# Substitutions in a minibinder against a single-stranded DNA-binding protein

Target, a single-stranded DNA-binding protein from Peptostreptococcaceae: MNNVCLVGRLTKDPEFKYIPKSGTPVATFTIAIDRDYVNKEGQKETDFIPVEVMGKSAEYCASYITKGRLVALKGEIRVDSYTDKKTEEKKDIYESSYKDGNVFRK

Starting minibinder, 63 residues: PRIRRFRLRPAPGQSDEEVLQALARELADRNFIIVLDDNGNIAIFFLDGPDDPIFIRLLPPAQ

The site combines a stretch of target strand, R69 to K74, with a helical segment carrying K56, S57, Y60, C61 and Y64. Target residues C5, V7, V53 and I65 lie nearby. In the starting design, strand 2 of the binder pairs with the target strand through backbone hydrogen bonds from F32 to K74, I34 to A72 and L36 to L70. Binder helix 1 rests against the target's strands, while strands 3 and 4 reach its helix.

All structures and affinity changes described here are computed, with each variant judged by how a predictive model rates its interface, and none is measured. Each mutant is compared with the parent sequence, meaning the best design up to that point.

## Contacts with the target's strands and helix

The first mutant, Q21E, places a negative charge in binder helix 1, where Q21 only grazes target V7. Affinity is expected to stay about the same, and the parent sequence is kept. E21 grazes V7 in turn, and binder I33 picks up contacts with target F29 and V71. The position is probably too peripheral for the choice between amide and acid to matter.

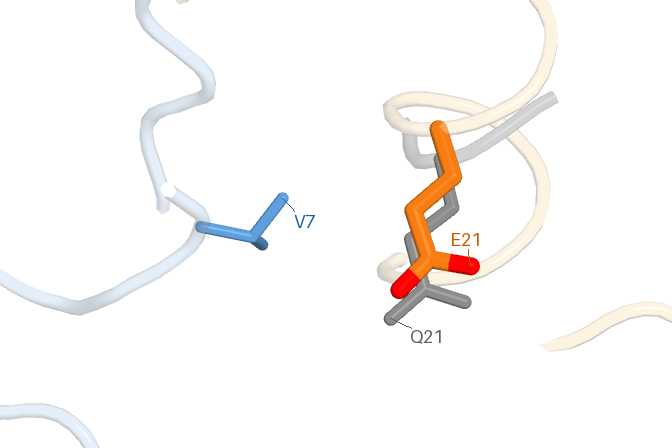
Binder substitution Q21E beside target V7, with the old side chain in gray, the new one in orange and target residues in blue. Dashes in these pictures mark polar contacts in a single prediction; a bond that most other predictions lack is treated as absent in the text.

L47P alters a binder loop residue that makes glancing contact with target S57, K74, S97 and K99. No appreciable change in affinity is expected, so leucine stays. The proline packs against S57, and binder I33 meets target V53. Proline restricts the backbone and lacks an amide hydrogen, but this loop appears to accommodate it.

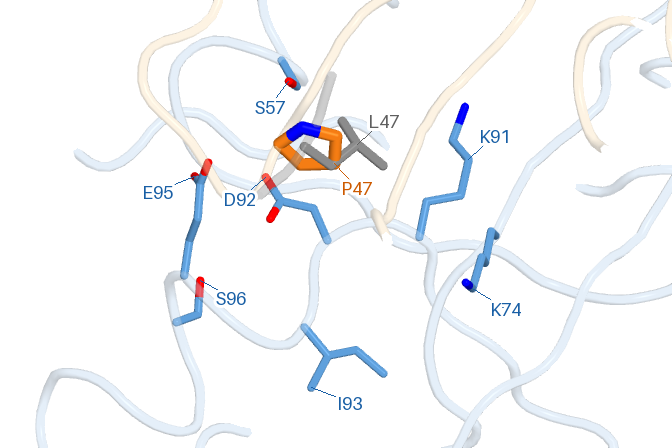
L47P with target S57, K74 and nearby residues including K91, D92 and I93.

In strand 2, V35I adds one carbon to a side chain that lies against target I65, R69 and V71. This substitution is also expected to leave affinity essentially unchanged and is not carried forward. I35 keeps those partners and extends to Y64. Both residues are hydrophobic and β-branched, a shape well suited to strands, which may explain why they serve equally well.

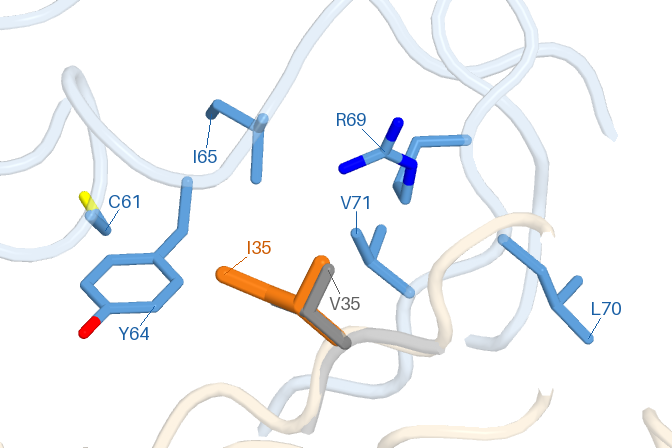
V35I among target C61, Y64, I65, R69, L70 and V71.

The next mutant combines G40D in binder strand 3 with P53I in strand 4. Neither original residue has a persistent contact with the target. The pair is expected to enhance affinity, and this mutant becomes the parent sequence. D40 remains away from the target, whereas I53 packs against target Y60, as do binder P1 and D51. Burying more of the tyrosine ring could help, as could replacing proline in a strand, but the gain cannot be assigned to either substitution alone.

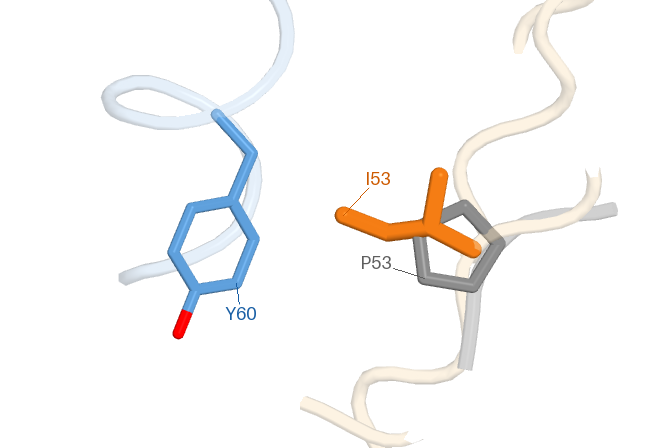
P53I, one half of the double substitution, beside target Y60.

## The paired strand and neighboring surfaces

I33T introduces a hydroxyl group into binder strand 2. In the parent sequence, I33 lightly touches target F29, V53, C61, A72 and L73. The mutant is expected to reduce affinity sharply and is set aside. T33 packs against C61 and L73, and binder E17 gains contact with target V7, but binder N31, F32 and D51 lose their packing with K74, L73 and Y60, respectively. Threonine preserves β-branching, so the likely problem is a smaller, polar side chain in largely nonpolar surroundings. Light contacts evidently need not mean that a residue is dispensable.

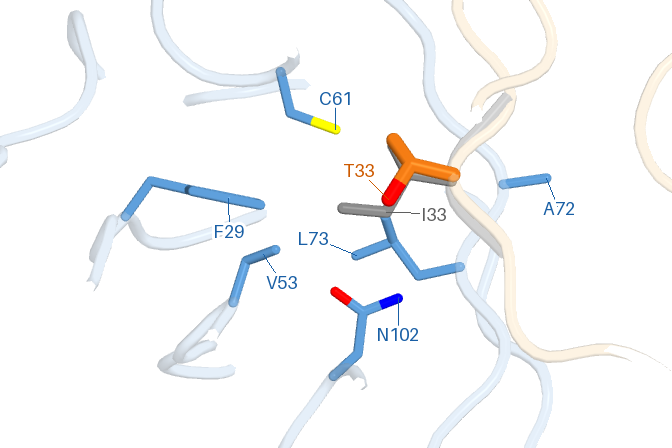
I33T with target F29, V53, C61, A72, L73 and N102.

A24K and N31R together add long, positively charged side chains. Binder A24, in helix 1, just reaches target C5, and the loop residue N31 rests on target K74. A large loss of affinity is expected, and the parent sequence stands. The complex cannot be modelled with confidence, so no new contacts can be described. Lysine may be too large for the space at position 24, or arginine may be repelled by K74; the double mutant does not distinguish these possibilities.

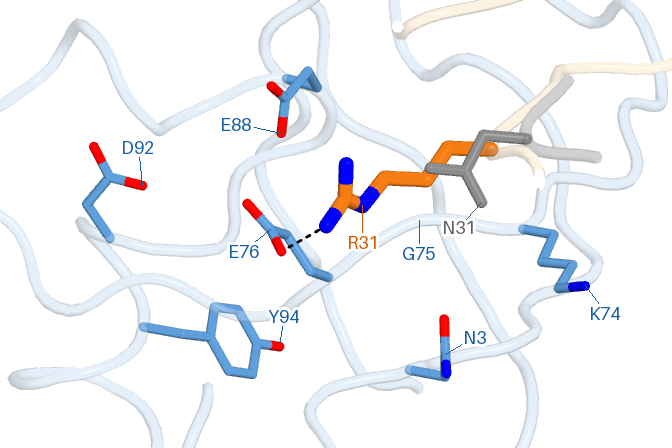
N31R, made together with A24K, near target N3, K74, G75 and E76.

Another double mutant pairs L20A with F55Y. L20 projects from binder helix 1 onto target L70, V71 and A72, while F55 in strand 4 lies against target Y64. These substitutions are expected to reduce affinity greatly, and neither is kept. The modelled placement of the binder is again unreliable. Alanine would remove much of the nonpolar surface covering the target strand, a plausible cause, although the hydroxyl added at position 55 could also contribute.

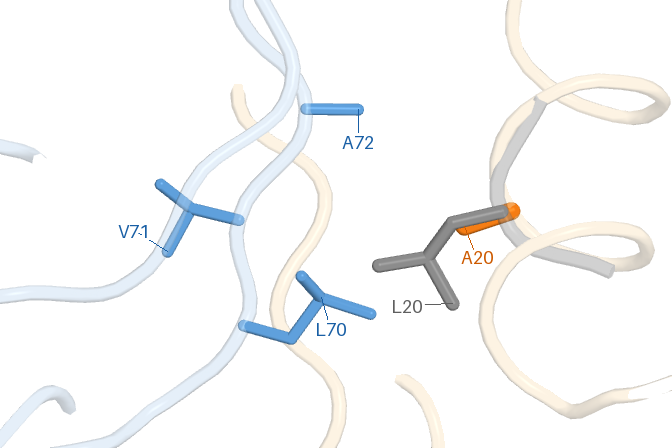
L20A, made together with F55Y, facing target L70, V71 and A72.

G49D replaces a binder loop glycine that has no lasting contact with the target. The substitution is expected to enhance affinity, and it joins G40D and P53I in the parent sequence. D49 makes no lasting contact either, and the differences appear elsewhere. Binder P50 now packs against target K56, and binder I33 against V53 and L73, while P1 and D51 lose their contacts with Y60. Aspartate may restrict the loop to a useful conformation, or its charge may suit the nearby lysine, but no salt bridge is seen and the effect appears indirect.

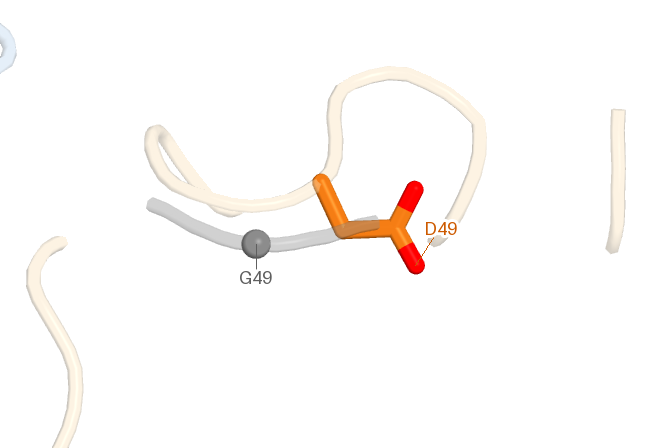
G49D in its binder loop, with no target residue close enough to be drawn.

## Side chains of helix 1 and the binder sheet

L20H and F45W are introduced together. L20 covers target L70, V71 and A72, and F45 in binder strand 3 sits against Y60, C61 and Y64 of the target helix. The expected result is a steep fall in affinity, leaving the parent sequence in place. No dependable binding arrangement emerges. Histidine brings polarity to a nonpolar contact, and tryptophan may be too bulky beside the helix. Both mutants that replace L20 fare very poorly, which suggests that the leucine matters, but each carries a second substitution that could be responsible.

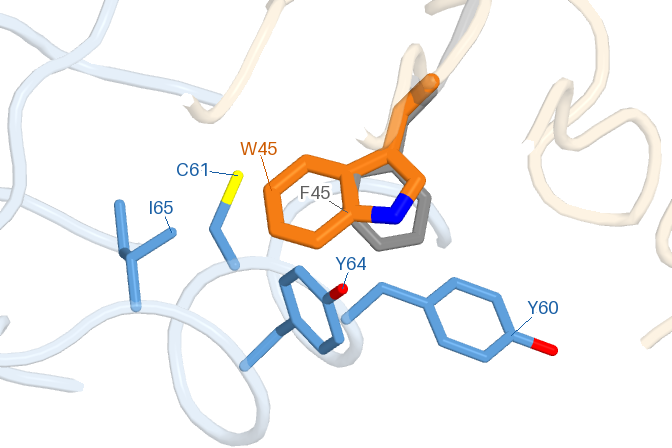
F45W, made together with L20H, beside target Y60, C61, Y64 and I65.

V35F puts an aromatic ring in strand 2, where the parent's valine now contacts target Y64, I65 and V71. It is expected to reduce affinity, and valine is retained. F35 still meets I65 and V71, but both it and binder F55 lack packing with Y64. A new backbone hydrogen bond from binder P50 to target Y60 does not appear to compensate. Since isoleucine is tolerated here, the space probably accepts a little extra volume but fits a rigid ring poorly.

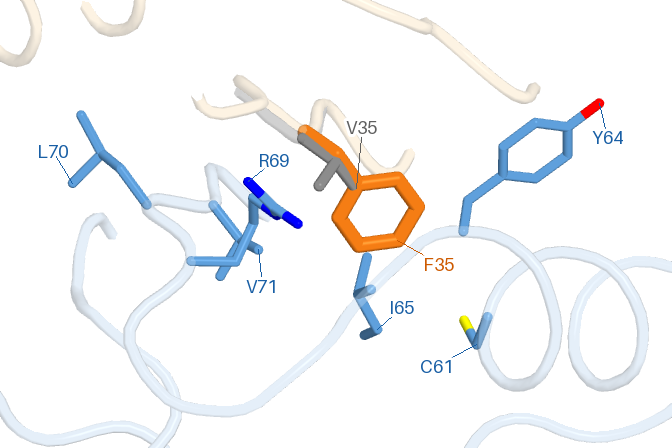
V35F among target C61, Y64, I65, R69, L70 and V71.

A24F enlarges the helix 1 alanine that brushes target C5, this time with no accompanying substitution. Affinity is expected to drop markedly, and the mutant is discarded. F24 packs widely, against target C5, V7, A72, L73 and K74, but binder F32 loses its contacts with A72 and L73. The new ring seems to compete with F32 for the same surface, gaining contacts at the expense of the paired strand. A need for a small residue here would also fit the result of the mutant containing A24K.

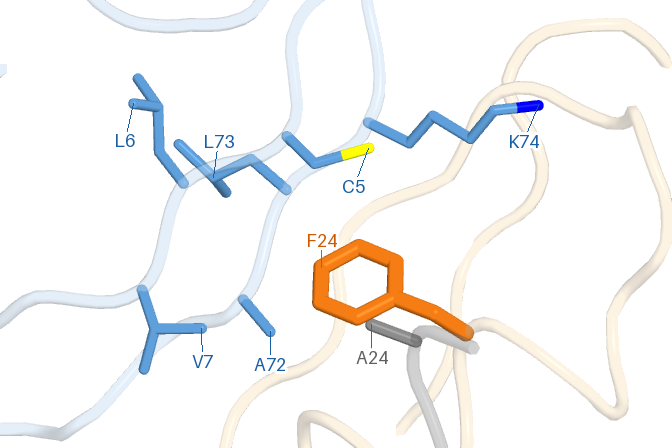
A24F with target C5, L6, V7, A72, L73 and K74.

Further along helix 1, L27S exchanges a leucine with no regular target contact for a small polar residue. The expected affinity is much like that of the parent sequence, which is retained. S27 also stays clear of the target, although binder D51 forms a hydrogen bond to target Y60. The modelled interface apparently depends little on this side chain.

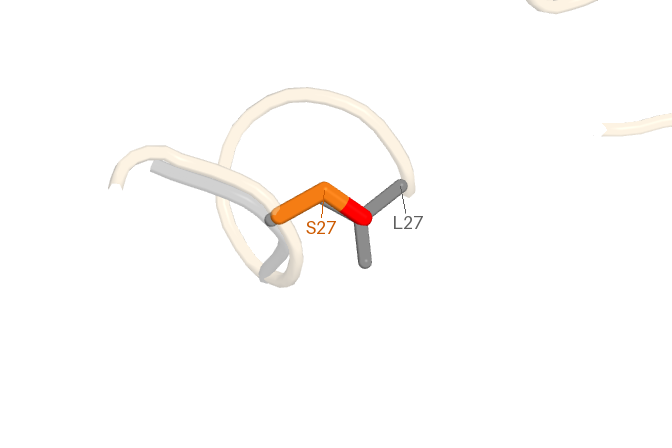
L27S in binder helix 1, with no target residue near enough to be shown.

## Around target V7, Y60 and the strand pairing

E17A shortens a helix 1 glutamate that packs against target V7. It is expected to have little effect on affinity and is not adopted. A17 only skims V7 and L70. Valine offers no partner for a carboxylate, so the glutamate probably provides just a modest surface contact that the binder can spare.

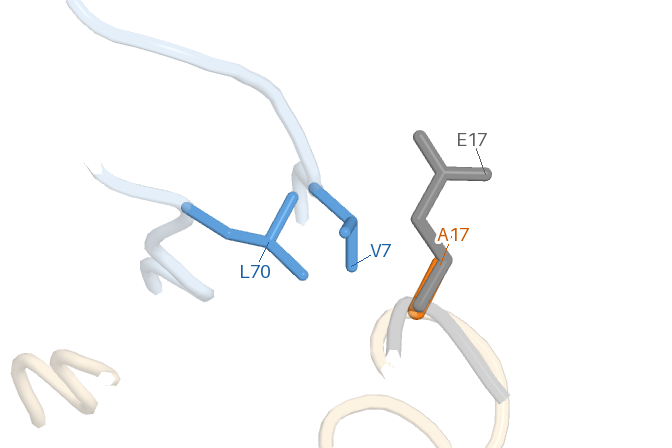
E17A near target V7 and L70.

V35T exchanges a methyl group for a hydroxyl in the binder valine that contacts target Y64, I65 and V71. Lower affinity is expected, so the parent sequence is unchanged. T35 keeps I65 and V71 but loses Y64, the binder shifts on the target, and binder I33 no longer packs against L73. Threonine and valine are nearly the same shape, which points to polarity as the cause. Taken with V35I and V35F, this suggests that position 35 needs both nonpolar character and moderate size.

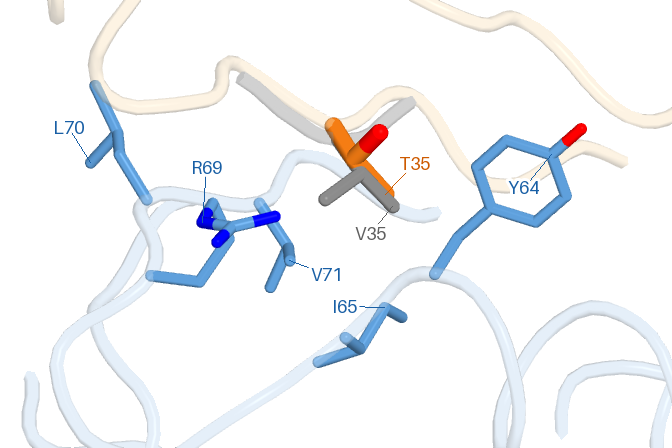
V35T with target Y64, I65, R69, L70 and V71.

I53R revisits binder strand 4, where the isoleucine in the current parent sequence touches target Y60 only lightly. Affinity is expected to hold roughly steady, and isoleucine remains. R53 packs against Y60, as the long arginine side chain often can with aromatic rings. The earlier gain from G40D and P53I therefore seems not to require isoleucine specifically, though the share owed to each position remains unknown.

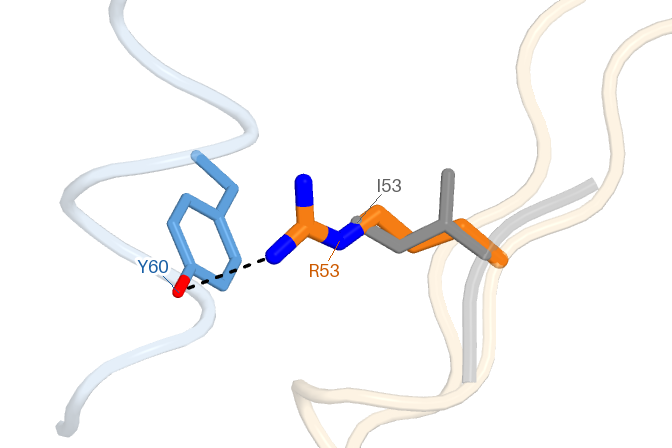
I53R beside target Y60.

I34E places an acid in the middle of binder strand 2, where I34 both packs against target A72 and pairs with it through the backbone. This substitution is expected to reduce affinity and is not retained. E34 preserves both interactions, but the binder changes position and its F32 loses contact with A72. Glutamate favors strands less than isoleucine does and is costly to shield from water, so intact backbone pairing may not be enough to maintain the fit.

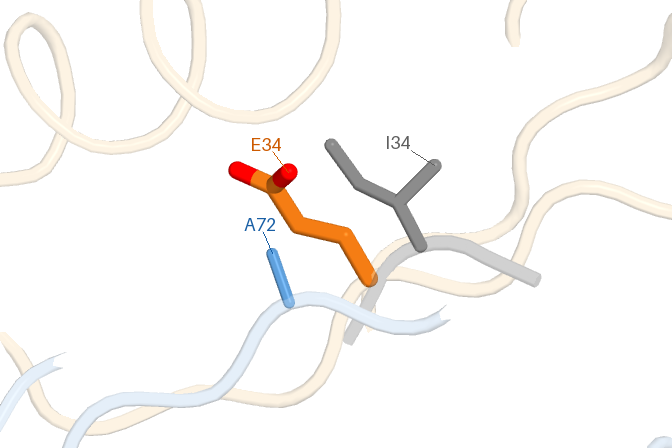
I34E opposite target A72.

## The final complex

The best design overall carries G40D, G49D and P53I. It is expected to have much higher affinity than the starting design, and its interface is modelled with confidence. All three substitutions lie outside the paired strand, whose backbone hydrogen bonds are preserved.

Final sequence: PRIRRFRLRPAPGQSDEEVLQALARELADRNFIIVLDDNDNIAIFFLDDPDDIIFIRLLPPAQ

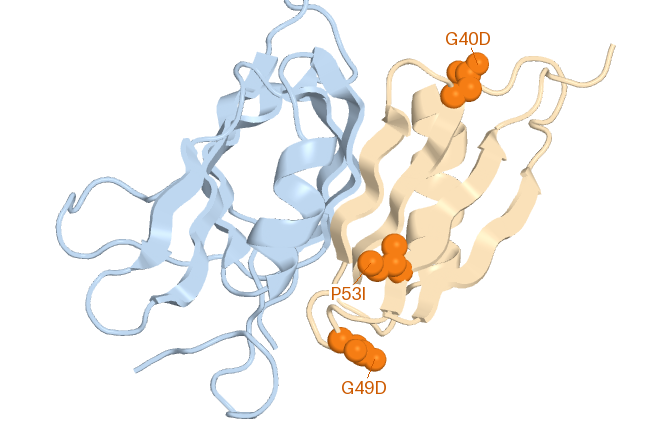
The whole final complex, with the target in pale blue, the binder in pale orange and side chains that differ from the start as orange spheres.

## What the target asks of a binder

The predictions favor a binder strand that pairs with target L70, A72 and K74 through positions 36, 34 and 32, and that presents nonpolar side chains along the way. Isoleucine suits positions 33 and 34, and valine or isoleucine suits position 35. Threonine at 33 or 35, glutamate at 34 and phenylalanine at 35 are all expected to reduce affinity.

Beside this strand, the predictions favor a small residue at position 24, apparently leaving room for F32. Keeping L20 over target L70 to A72, N31 against K74, and F45 and F55 against the tyrosine-bearing helix is prudent, although the evidence for these residues comes only from double mutants.

At the margins, the predictions favor D49 in the loop beside target K56 and Y60, and D40 combined with isoleucine or arginine at position 53. Positions 17, 21, 27 and 47 tolerate the replacements tried. The changes to avoid are polar groups in the nonpolar center and added bulk that displaces existing contacts.